Q: A tyrosine flanked by a tryptophan and an arginine lies on one helix of this site. It belongs to a UspA domain-containing protein from Marinifilaceae.

The target sequence is: MSFKKQHILVLIQDIQSTSIAIKHAFTLAKLFKSGVAIACYPSKKNKANTSVNQYLAENINLQSIPYKIIELKNSKREPNLSIQELDAIFIVTQFPKGSLNHFLKRNAIFKWILEAKIPSILVTEQTNPDCEYKNIIVPIDNKRESKEKMIWASYFGRFNNAIIHLIAPNEKSEGYLRTIKATLLFTKKMFEQFTFEYKIVKTECQSKNINREAIKFSKNYNSDLIVLMSNRNPGWITSYSGPTQLKSILRKEQNPILFINPLKDYYLPCN

The binder is a nanobody, starting as: QVQLVESGGGLVQPGRSLRLSCAASGYGARILDKAWYRQAPGKQRELVASINFFGNTKYADSVKGRFTISRDNGKNTVYLQMNSLKPEDTAVYYCNVFFLNYWGQGTQVTVSS

Here is the predicted structure of the unmutated complex.
């Protein structure tokens, strides 16, 4: 029986600004029975003598979790080729609380997150380093790509017996309501083949506000992860507008965020 | 629309090997669990092997040790390596994406002297 070693990929520029991300990566690696790949992205403030190995030995319980440290040498390297070479499951990275605008606009790590074909788990300096990923918040919207959020959330239920909280809108439009119902039906059929618990939390809002409502719910509930997706459309013409909304959320949210770029599903054109 | 394209079937002598491929496209097909099923003449369709996105696999007892399911997430493709083929393995082999209940035309595998 062949076995392929998968990795949680941590992107860092220096160890001080990514310590929470490293702790989360090892927690996730334990949950998903994977290794950790720590990818050091070159920085102009390069602290070349700071050893990631020394930090890990002093601060992280590494027992039974394999890891490796790699250097990212080419800032223009295609991120999905590196993800494929590592067989990466999630990217984990830590965002600064201050200077977020400059980070989002200019940082090569953020460009990786925007282009990645796997989800990213985003943490900040305010995120609990000892998160157990037991309560997962998933806003339901009327976008056809939204089912991918449920697929990724299901793995937390399957591997960690997490409770999945589906935050559902109250749509009045027949077309939007049909889409919400279809997404919930898909989700129920998938989740009920497993043993983890899930809950549907009905709201009074429409899909356009559901991410905001999910953030409110997470603040008033003991949650461990919010699942979000960018607003990219999967057509012939693709525009990417996710950074503005993500920026607003990251300024307010303390819980980890699972951020999903919508994949271009390989489908036939409508014409 | 979900599309599944199976390939790699054929006629082969006992003891030989074949490798089946399934290219999947469409919503959710990349990250959902995938499986190979087979159906011999006059019999019910049966699960042969399955694999999830994280590489966890499951095999029917009748193929364990001889067949290997694998995936290439970059190509959204699942493979079934079939070694030490027996006449009892003769069937139409189908690729399936769990929870989508979609079945293509399948690929015929015939093992005979």
């Amino acid at each position: 029986m062949s076995f392929k070693k998968q990795h949680i990929l941590v992107l860092i520029q220096d160890i001080q600004s990514t310590s929470i991300a490293i702790k989360h990566a090892f927690t996730l690696a334990k949950l998903f029975k994977s290794g950790v790949a720590i990818a050091c992205y070159p920085s102009k403030k390069n602290k070349a003598n700071t050893s990631v190995n020394q930090y890990l030995a002093e601060n992280i319980n590494l027992q039974s979790i394999p890891y490796k440290i790699i250097e990212l040498k080419n800032s223009k390297r295609e991120p999905n080729l590196s993800i494929q070479e590592l067989d990466a499951i999630f990217i984990v990275t830590q965002f600064p609380k201050g200077s977020l605008n400059h980070f989002l606009k200019r940082n090569a790590i953020f460009k990786w997150i925007l282009e990645a074909k796997i989800p990213s788990i985003l943490v900040t300096e305010q995120t609990n380093p000892d998160c157990e990923y037991k309560n997962i918040i998933v806003p339901i919207d009327n976008k056809r790509e939204s089912k991918e959020k449920m697929i990724w959330a299901s793995y937390f239920g399957r591997f960690n017996n997490a409770i999945i909280h589906l935050i559902a809108p109250n749509e009045k439009s027949e077309g939007y309501l049909r889409t919400i119902k279809a997404t919930l039906l898909f989700t129920k059929k998938m989740f009920e083949q497993f043993t983890f618990e899930y809950k549907i939390v009905k709201t009074e809002c429409q899909s356009k506000n559901i991410n905001r409502e999910a953030i409110k719910f997470s603040k008033n509930y003991n949650s461990d992860l919010i699942v979000l997706m960018s607003n990219r459309n999967p057509g012939w013409i693709t525009s990417y507008s996710g950074p503005t909304q993500l920026k607003s959320i990251l300024r307010k949210e303390q819980n980890p965020i699972l951020f999903i770029n919508p994949l271009k599903d390989y489908y036939l054109p409508c014409n | 629309q979900v599309q599944l394209v199976e390939s790699g079937g054929g006629l082969v002598q006992p003891g030989r090997s074949l490798r089946l491929s399934c290219a999947a496209s469409g919503y959710g097909a990349r990250i959902l669990d995938k499986a190979w099923y087979r159906q011999a003449p006059g019999k019910q369709r049966e699960l042969v092997a399955s694999i999830n996105f994280f590489g966890n696999t499951k095999y029917a007892d009748s193929v364990k040790g001889r067949f290997t399911i694998s995936r290439d997430n970059g190509k959204n493709t699942v493979y079934l390596q079939m070694n030490s083929l027996k006449p009892e393995d003769t069937a139409v082999y189908y690729c399936n994406v769990f929870f989508l209940n979609y079945w293509g035309q399948g690929t015929q595998v015939t093992v005979s002297s």

How do the two meet?

A: All structures and binding effects here are computed, with no experimental measurements behind them. Numbering runs sequentially along each chain, without an antibody scheme. That tyrosine is the target's Tyr155, and the binder's CDR1 and CDR2 loops gather around its helix. CDR3 reaches a neighboring patch formed by the target's Met190, Gln193 and Phe194.

Q: What happens with D33L/Y59M?

A: The mutant ranks far lower than the start, and no reliable pose emerges. In CDR1, Asp33 hydrogen-bonds to the target's Tyr155 and forms a salt bridge with its Arg158, and leucine's side chain can do neither. Tyr59 in CDR2 has no consistent contact, so losing the aspartate is the likelier cause, though the swaps are not separated.

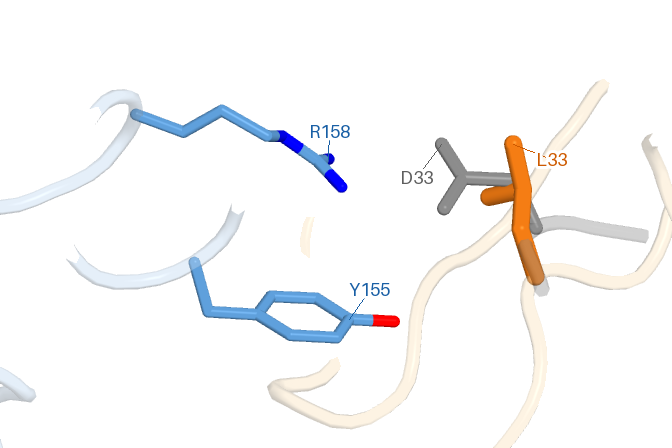
D33L is shown with Tyr155 and Arg158, the old side chain in gray, the new one in orange and target residues in blue. These views use one predicted model apiece and draw its polar contacts as dashes; the text follows the consensus of the predictions, so the two can differ.

Q: And N56S/F99L?

A: Predicted affinity is essentially unchanged. In CDR2, Asn56 rests against the target's Phe159, which the smaller serine only grazes. In CDR3, leucine retains Phe99's packing against the target's Met190, Gln193 and Phe194, and its backbone hydrogen-bonds to Gln193. The binder's Asn73 also gains a hydrogen bond to the target's Asp87. The starting design stays.

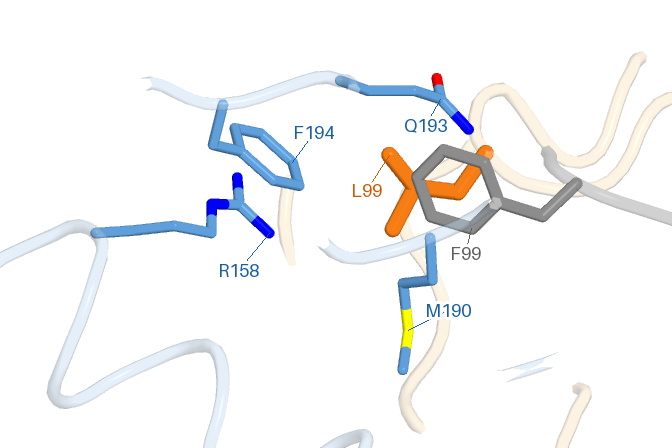
F99L is shown with the target's Arg158, Met190, Gln193 and Phe194.

Q: What does N56T do alone?

A: It is predicted to improve binding and becomes the best design so far. Threonine touches the target's Phe159 more lightly than asparagine does, so the contacts do not explain the gain.

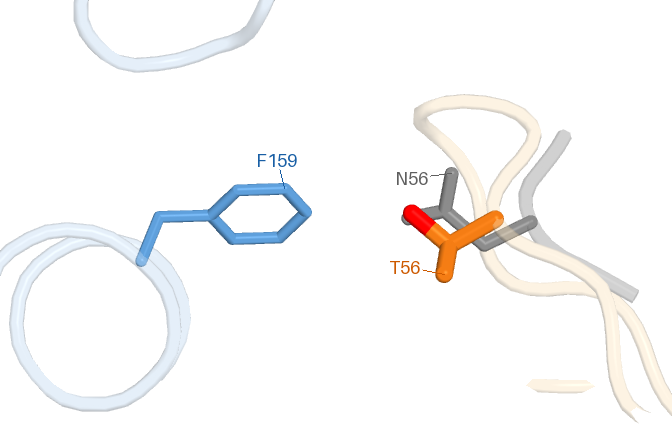
N56T is shown beside the target's Phe159.

Q: From there, how does T56S/F99M fare?

A: It ranks lower, so Thr56 and Phe99 stay. Serine loses the light touch on the target's Phe159. Methionine still lies against the target's Met190 and Phe194, but trades packing on Gln193 for a backbone hydrogen bond to it. The binder's Asn52 and Phe53 also lose contacts with the target's Tyr155. Either swap could be responsible.

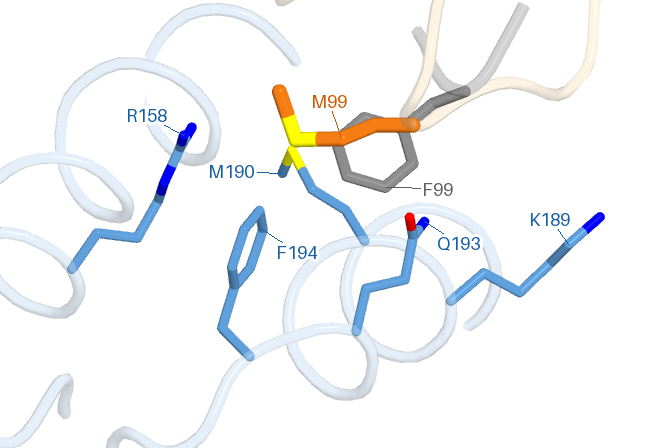
F99M is shown with the target's Arg158, Lys189, Met190, Gln193 and Phe194.

Q: What about I31Y/F54T?

A: Predicted affinity decreases sharply, and the complex cannot be modelled with confidence. Ile31 in CDR1 normally sits against the target's Glu148, Ile151 and Trp152. Phe54 in CDR2 nestles among the target's Phe32, Ile89, Phe90, Trp152, Tyr155 and Phe159. Tyrosine may crowd the first spot, while small, polar threonine probably leaves the second underfilled. Neither swap is kept.

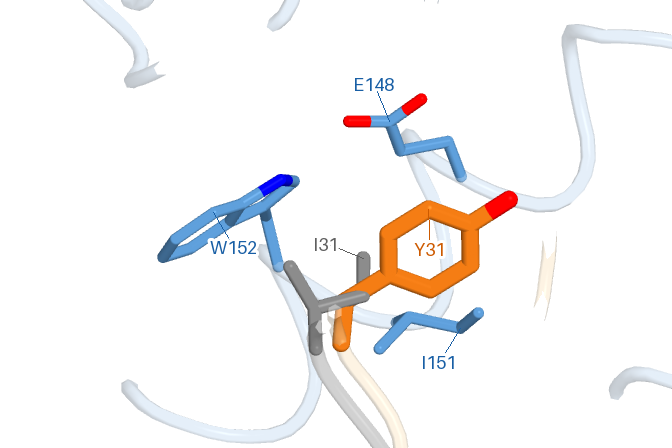
I31Y is laid onto the earlier design's pose, with the target's Glu148, Ile151 and Trp152.

Q: How about G28L/L100I?

A: The pair is predicted to stabilize the complex and joins Thr56 in the best design so far. Gly28 in CDR1 makes no lasting contact, whereas leucine lies against the target's Lys147 and Ile151, plausibly covering exposed hydrocarbon. In CDR3, Ile100 just brushes the target's Phe186, where Leu100 has no regular partner. The binder's Tyr27 also gains contacts with the target's Glu148 and Leu263. Leu28 looks like the larger contributor, but that is an inference.

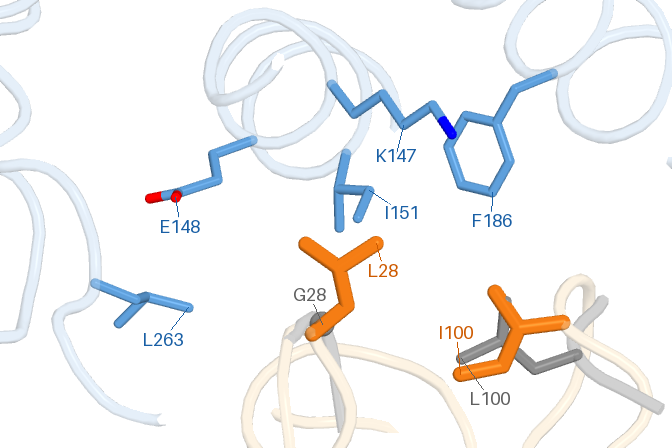
G28L and L100I are shown with the target's Lys147, Glu148, Ile151, Phe186 and Leu263.

Q: What comes of I31V/F53L?

A: This mutant ranks lower and is set aside. Val31 keeps isoleucine's contacts with the target's Ile151, Trp152 and Tyr155. In CDR2, Leu53 keeps phenylalanine's packing on the target's Ile89, Trp152 and Tyr155, but loses a backbone hydrogen bond to Gln6. The binder's Asp72 also comes close to the target's like-charged Asp87. Both new side chains are smaller and may fill the same space less snugly.

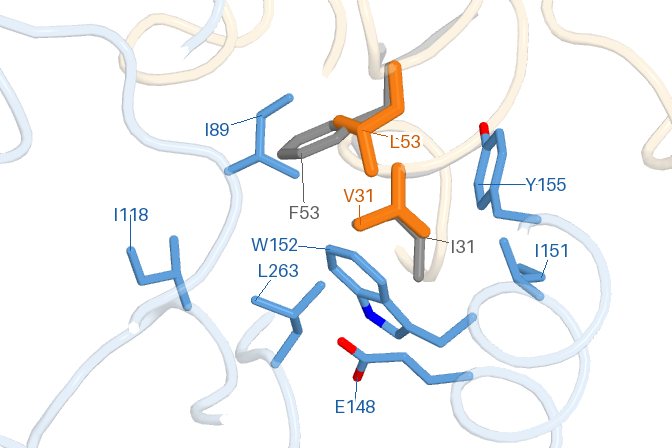
F53L and I31V are shown with the target's Ile89, Ile118, Glu148, Ile151, Trp152, Tyr155 and Leu263.

Q: And L32V/F99H?

A: It is predicted to impair binding severely, and both swaps are dropped. In CDR1, Val32 still meets the target's Ile151, as leucine does. His99 retains the target's Met190 and Phe194 but no longer packs on Gln193, and the binder's Tyr27 loses its hold on the target's Glu148 and Leu263. Polar histidine may suit the largely oily CDR3 patch poorly, although the shorter valine could share the blame.

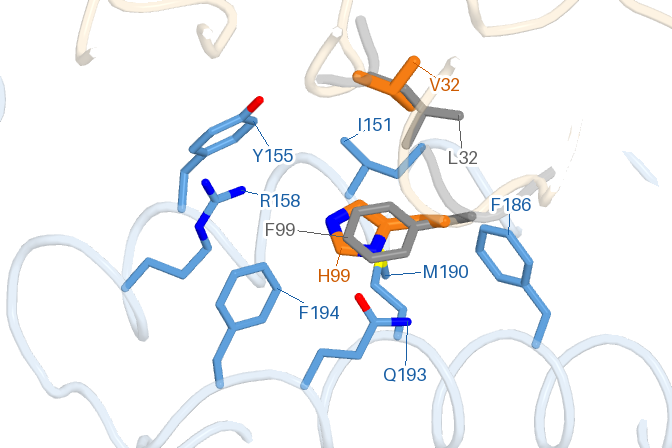
F99H and L32V are shown with the target's Ile151, Tyr155, Arg158, Phe186, Met190, Gln193 and Phe194.

Q: What is the effect of T56S/I100L?

A: The ranking hardly moves, so Thr56 and Ile100 remain. Old and new side chains alike only skim the target, position 56 at Phe159 and position 100 at Phe186. Unless the swaps offset each other, this suggests that Leu28 supplies most of the gain from G28L/L100I.

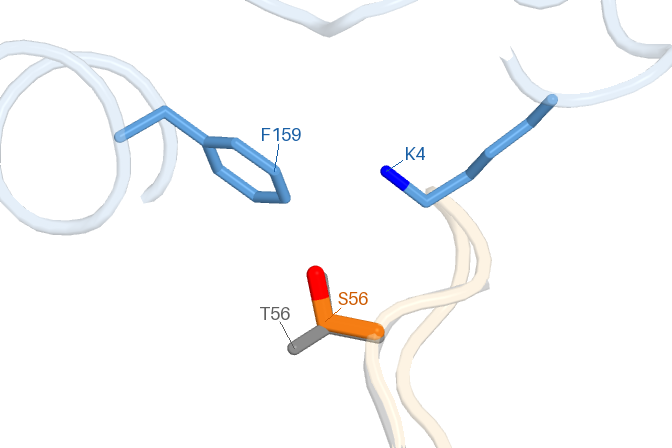
T56S is shown with the target's Lys4 and Phe159.

Q: How does G26N/L28Q compare?

A: Predicted affinity decreases, and the best design so far stands. In CDR1, Gly26 grazes the target's Asp265 and Tyr266, while asparagine finds no stable partner. Gln28 hydrogen-bonds to the backbone of the target's Glu145 but gives up leucine's packing on Lys147 and Ile151. The binder's Arg30 also loses the target's Lys117. This fits a preference for a hydrophobic residue at 28, though replacing the flexible glycine may matter too.

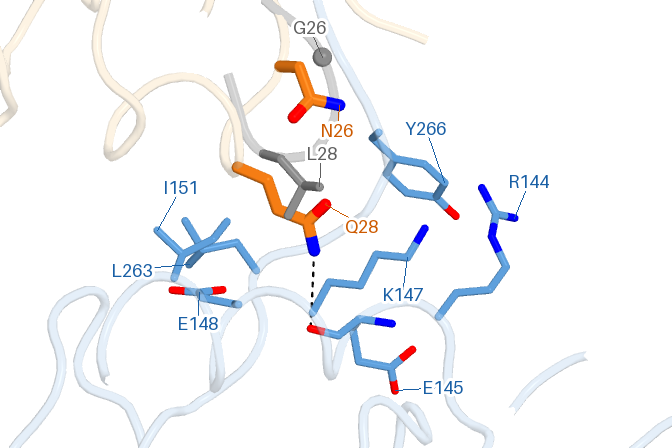
L28Q and G26N are shown with the target's Arg144, Glu145, Lys147, Glu148, Ile151, Leu263 and Tyr266.

Q: What does L32Y do?

A: It is predicted to destabilize the complex greatly, so Leu32 stays. Tyrosine keeps the contact with the target's Ile151 and extends to Met190. Elsewhere in CDR1, however, Tyr27 loses its hydrogen bond to the target's Glu148 and its packing on Leu263, and Arg30 stops packing on the target's Lys117. The bulky ring may shift the loop, costing more than the added contact returns.

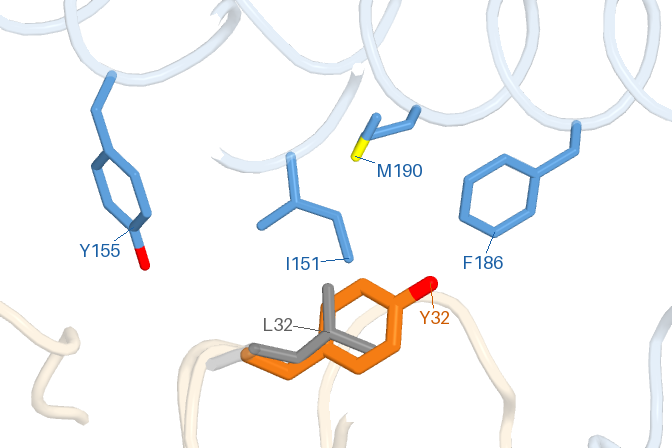
L32Y is shown with the target's Ile151, Tyr155, Phe186 and Met190.

Q: What about Y27D/I100F?

A: The mutant ranks lower and is not carried forward. Tyr27 hydrogen-bonds to the target's Glu148 and lies against it, Leu263 and Tyr266. Aspartate keeps Leu263 and forms a salt bridge with the target's Lys117, but sits near the negative Asp265, to which its backbone hydrogen-bonds. Phe100 loses the faint touch on the target's Phe186, and the binder's Leu28 comes off the target's Ile151. Lost packing and charge repulsion may outweigh the salt bridge.

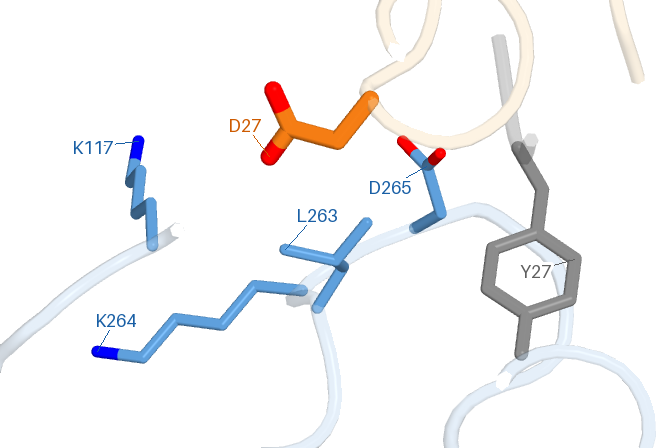
Y27D is shown with the old binder laid onto the new pose, beside the target's Lys117, Leu263, Lys264 and Asp265.

Q: And I31L?

A: This swap is predicted to impair binding, so Ile31 is retained. Leucine keeps the contacts with the target's Ile151, Trp152 and Tyr155 and adds Leu263. Meanwhile the binder's Tyr27 and Arg30 lose their packing on the target's Leu263 and Lys117, respectively. Leucine and isoleucine are isomers, so shape probably matters here.

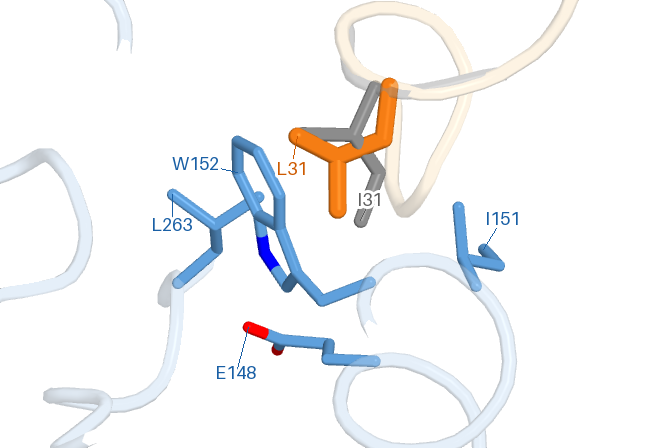
I31L is shown with the target's Glu148, Ile151, Trp152 and Leu263.

Q: What happens with N52T/G55K?

A: Predicted affinity increases, and both CDR2 swaps are kept. Gly55 scarcely reaches the target's Gln6, whereas lysine lies along it and forms a salt bridge with the target's Asp87. Thr52 exchanges asparagine's packing on the target's Tyr155 for glancing contacts with Arg158 and Phe159. Some contacts go, including that of the binder's Phe54 with the target's Trp152. The new charge pair is a plausible source of the gain, but neither swap appears alone.

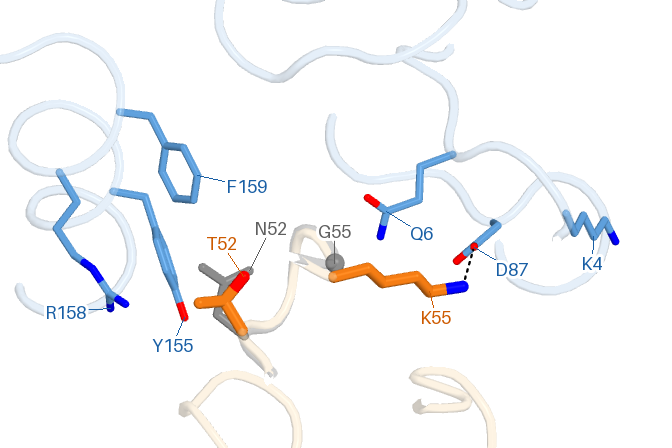
N52T and G55K are shown with the target's Lys4, Gln6, Asp87, Tyr155, Arg158 and Phe159.

Q: Which design is best overall?

A: The one carrying G28L/N52T/G55K/N56T/L100I. It ranks far higher than the start, and its interface is predicted with confidence.

Its sequence is: QVQLVESGGGLVQPGRSLRLSCAASGYLARILDKAWYRQAPGKQRELVASITFFKTTKYADSVKGRFTISRDNGKNTVYLQMNSLKPEDTAVYYCNVFFINYWGQGTQVTVSS

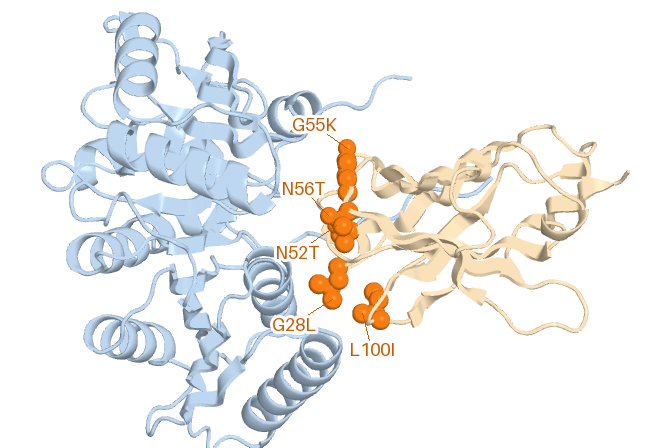
The final complex is shown with the target in pale blue, the binder in pale orange and side chains that differ from the start as orange spheres.

Q: What does this target want from a binder?

A: The predictions favor closely fitted hydrophobic side chains along the helix bearing the target's Ile151, Trp152 and Tyr155. The binder's Leu28, Ile31 and Leu32 cover that isoleucine, Phe53 lies on the tryptophan, and Phe54 fills the aromatic pocket around the target's Phe32, Phe90 and Phe159. The binder's Phe99 covers the target's Met190 and Phe194, with leucine apparently tolerated in its place.

They also favor complementary charges, with the binder's Asp33 facing the target's Arg158 and the binder's Lys55 facing the target's Asp87. On the binder, tyrosine suits position 27, threonine is preferred to asparagine at 56, and position 100 seems to accept leucine or isoleucine.

The clearest swaps to avoid are tyrosine at 32 and leucine at 31, each unfavorable alone despite an added contact. Paired swaps also caution against removing the charge at 33, shrinking the rings at 53 or 54, placing an acid at 27, or putting polar side chains at 28 or 99.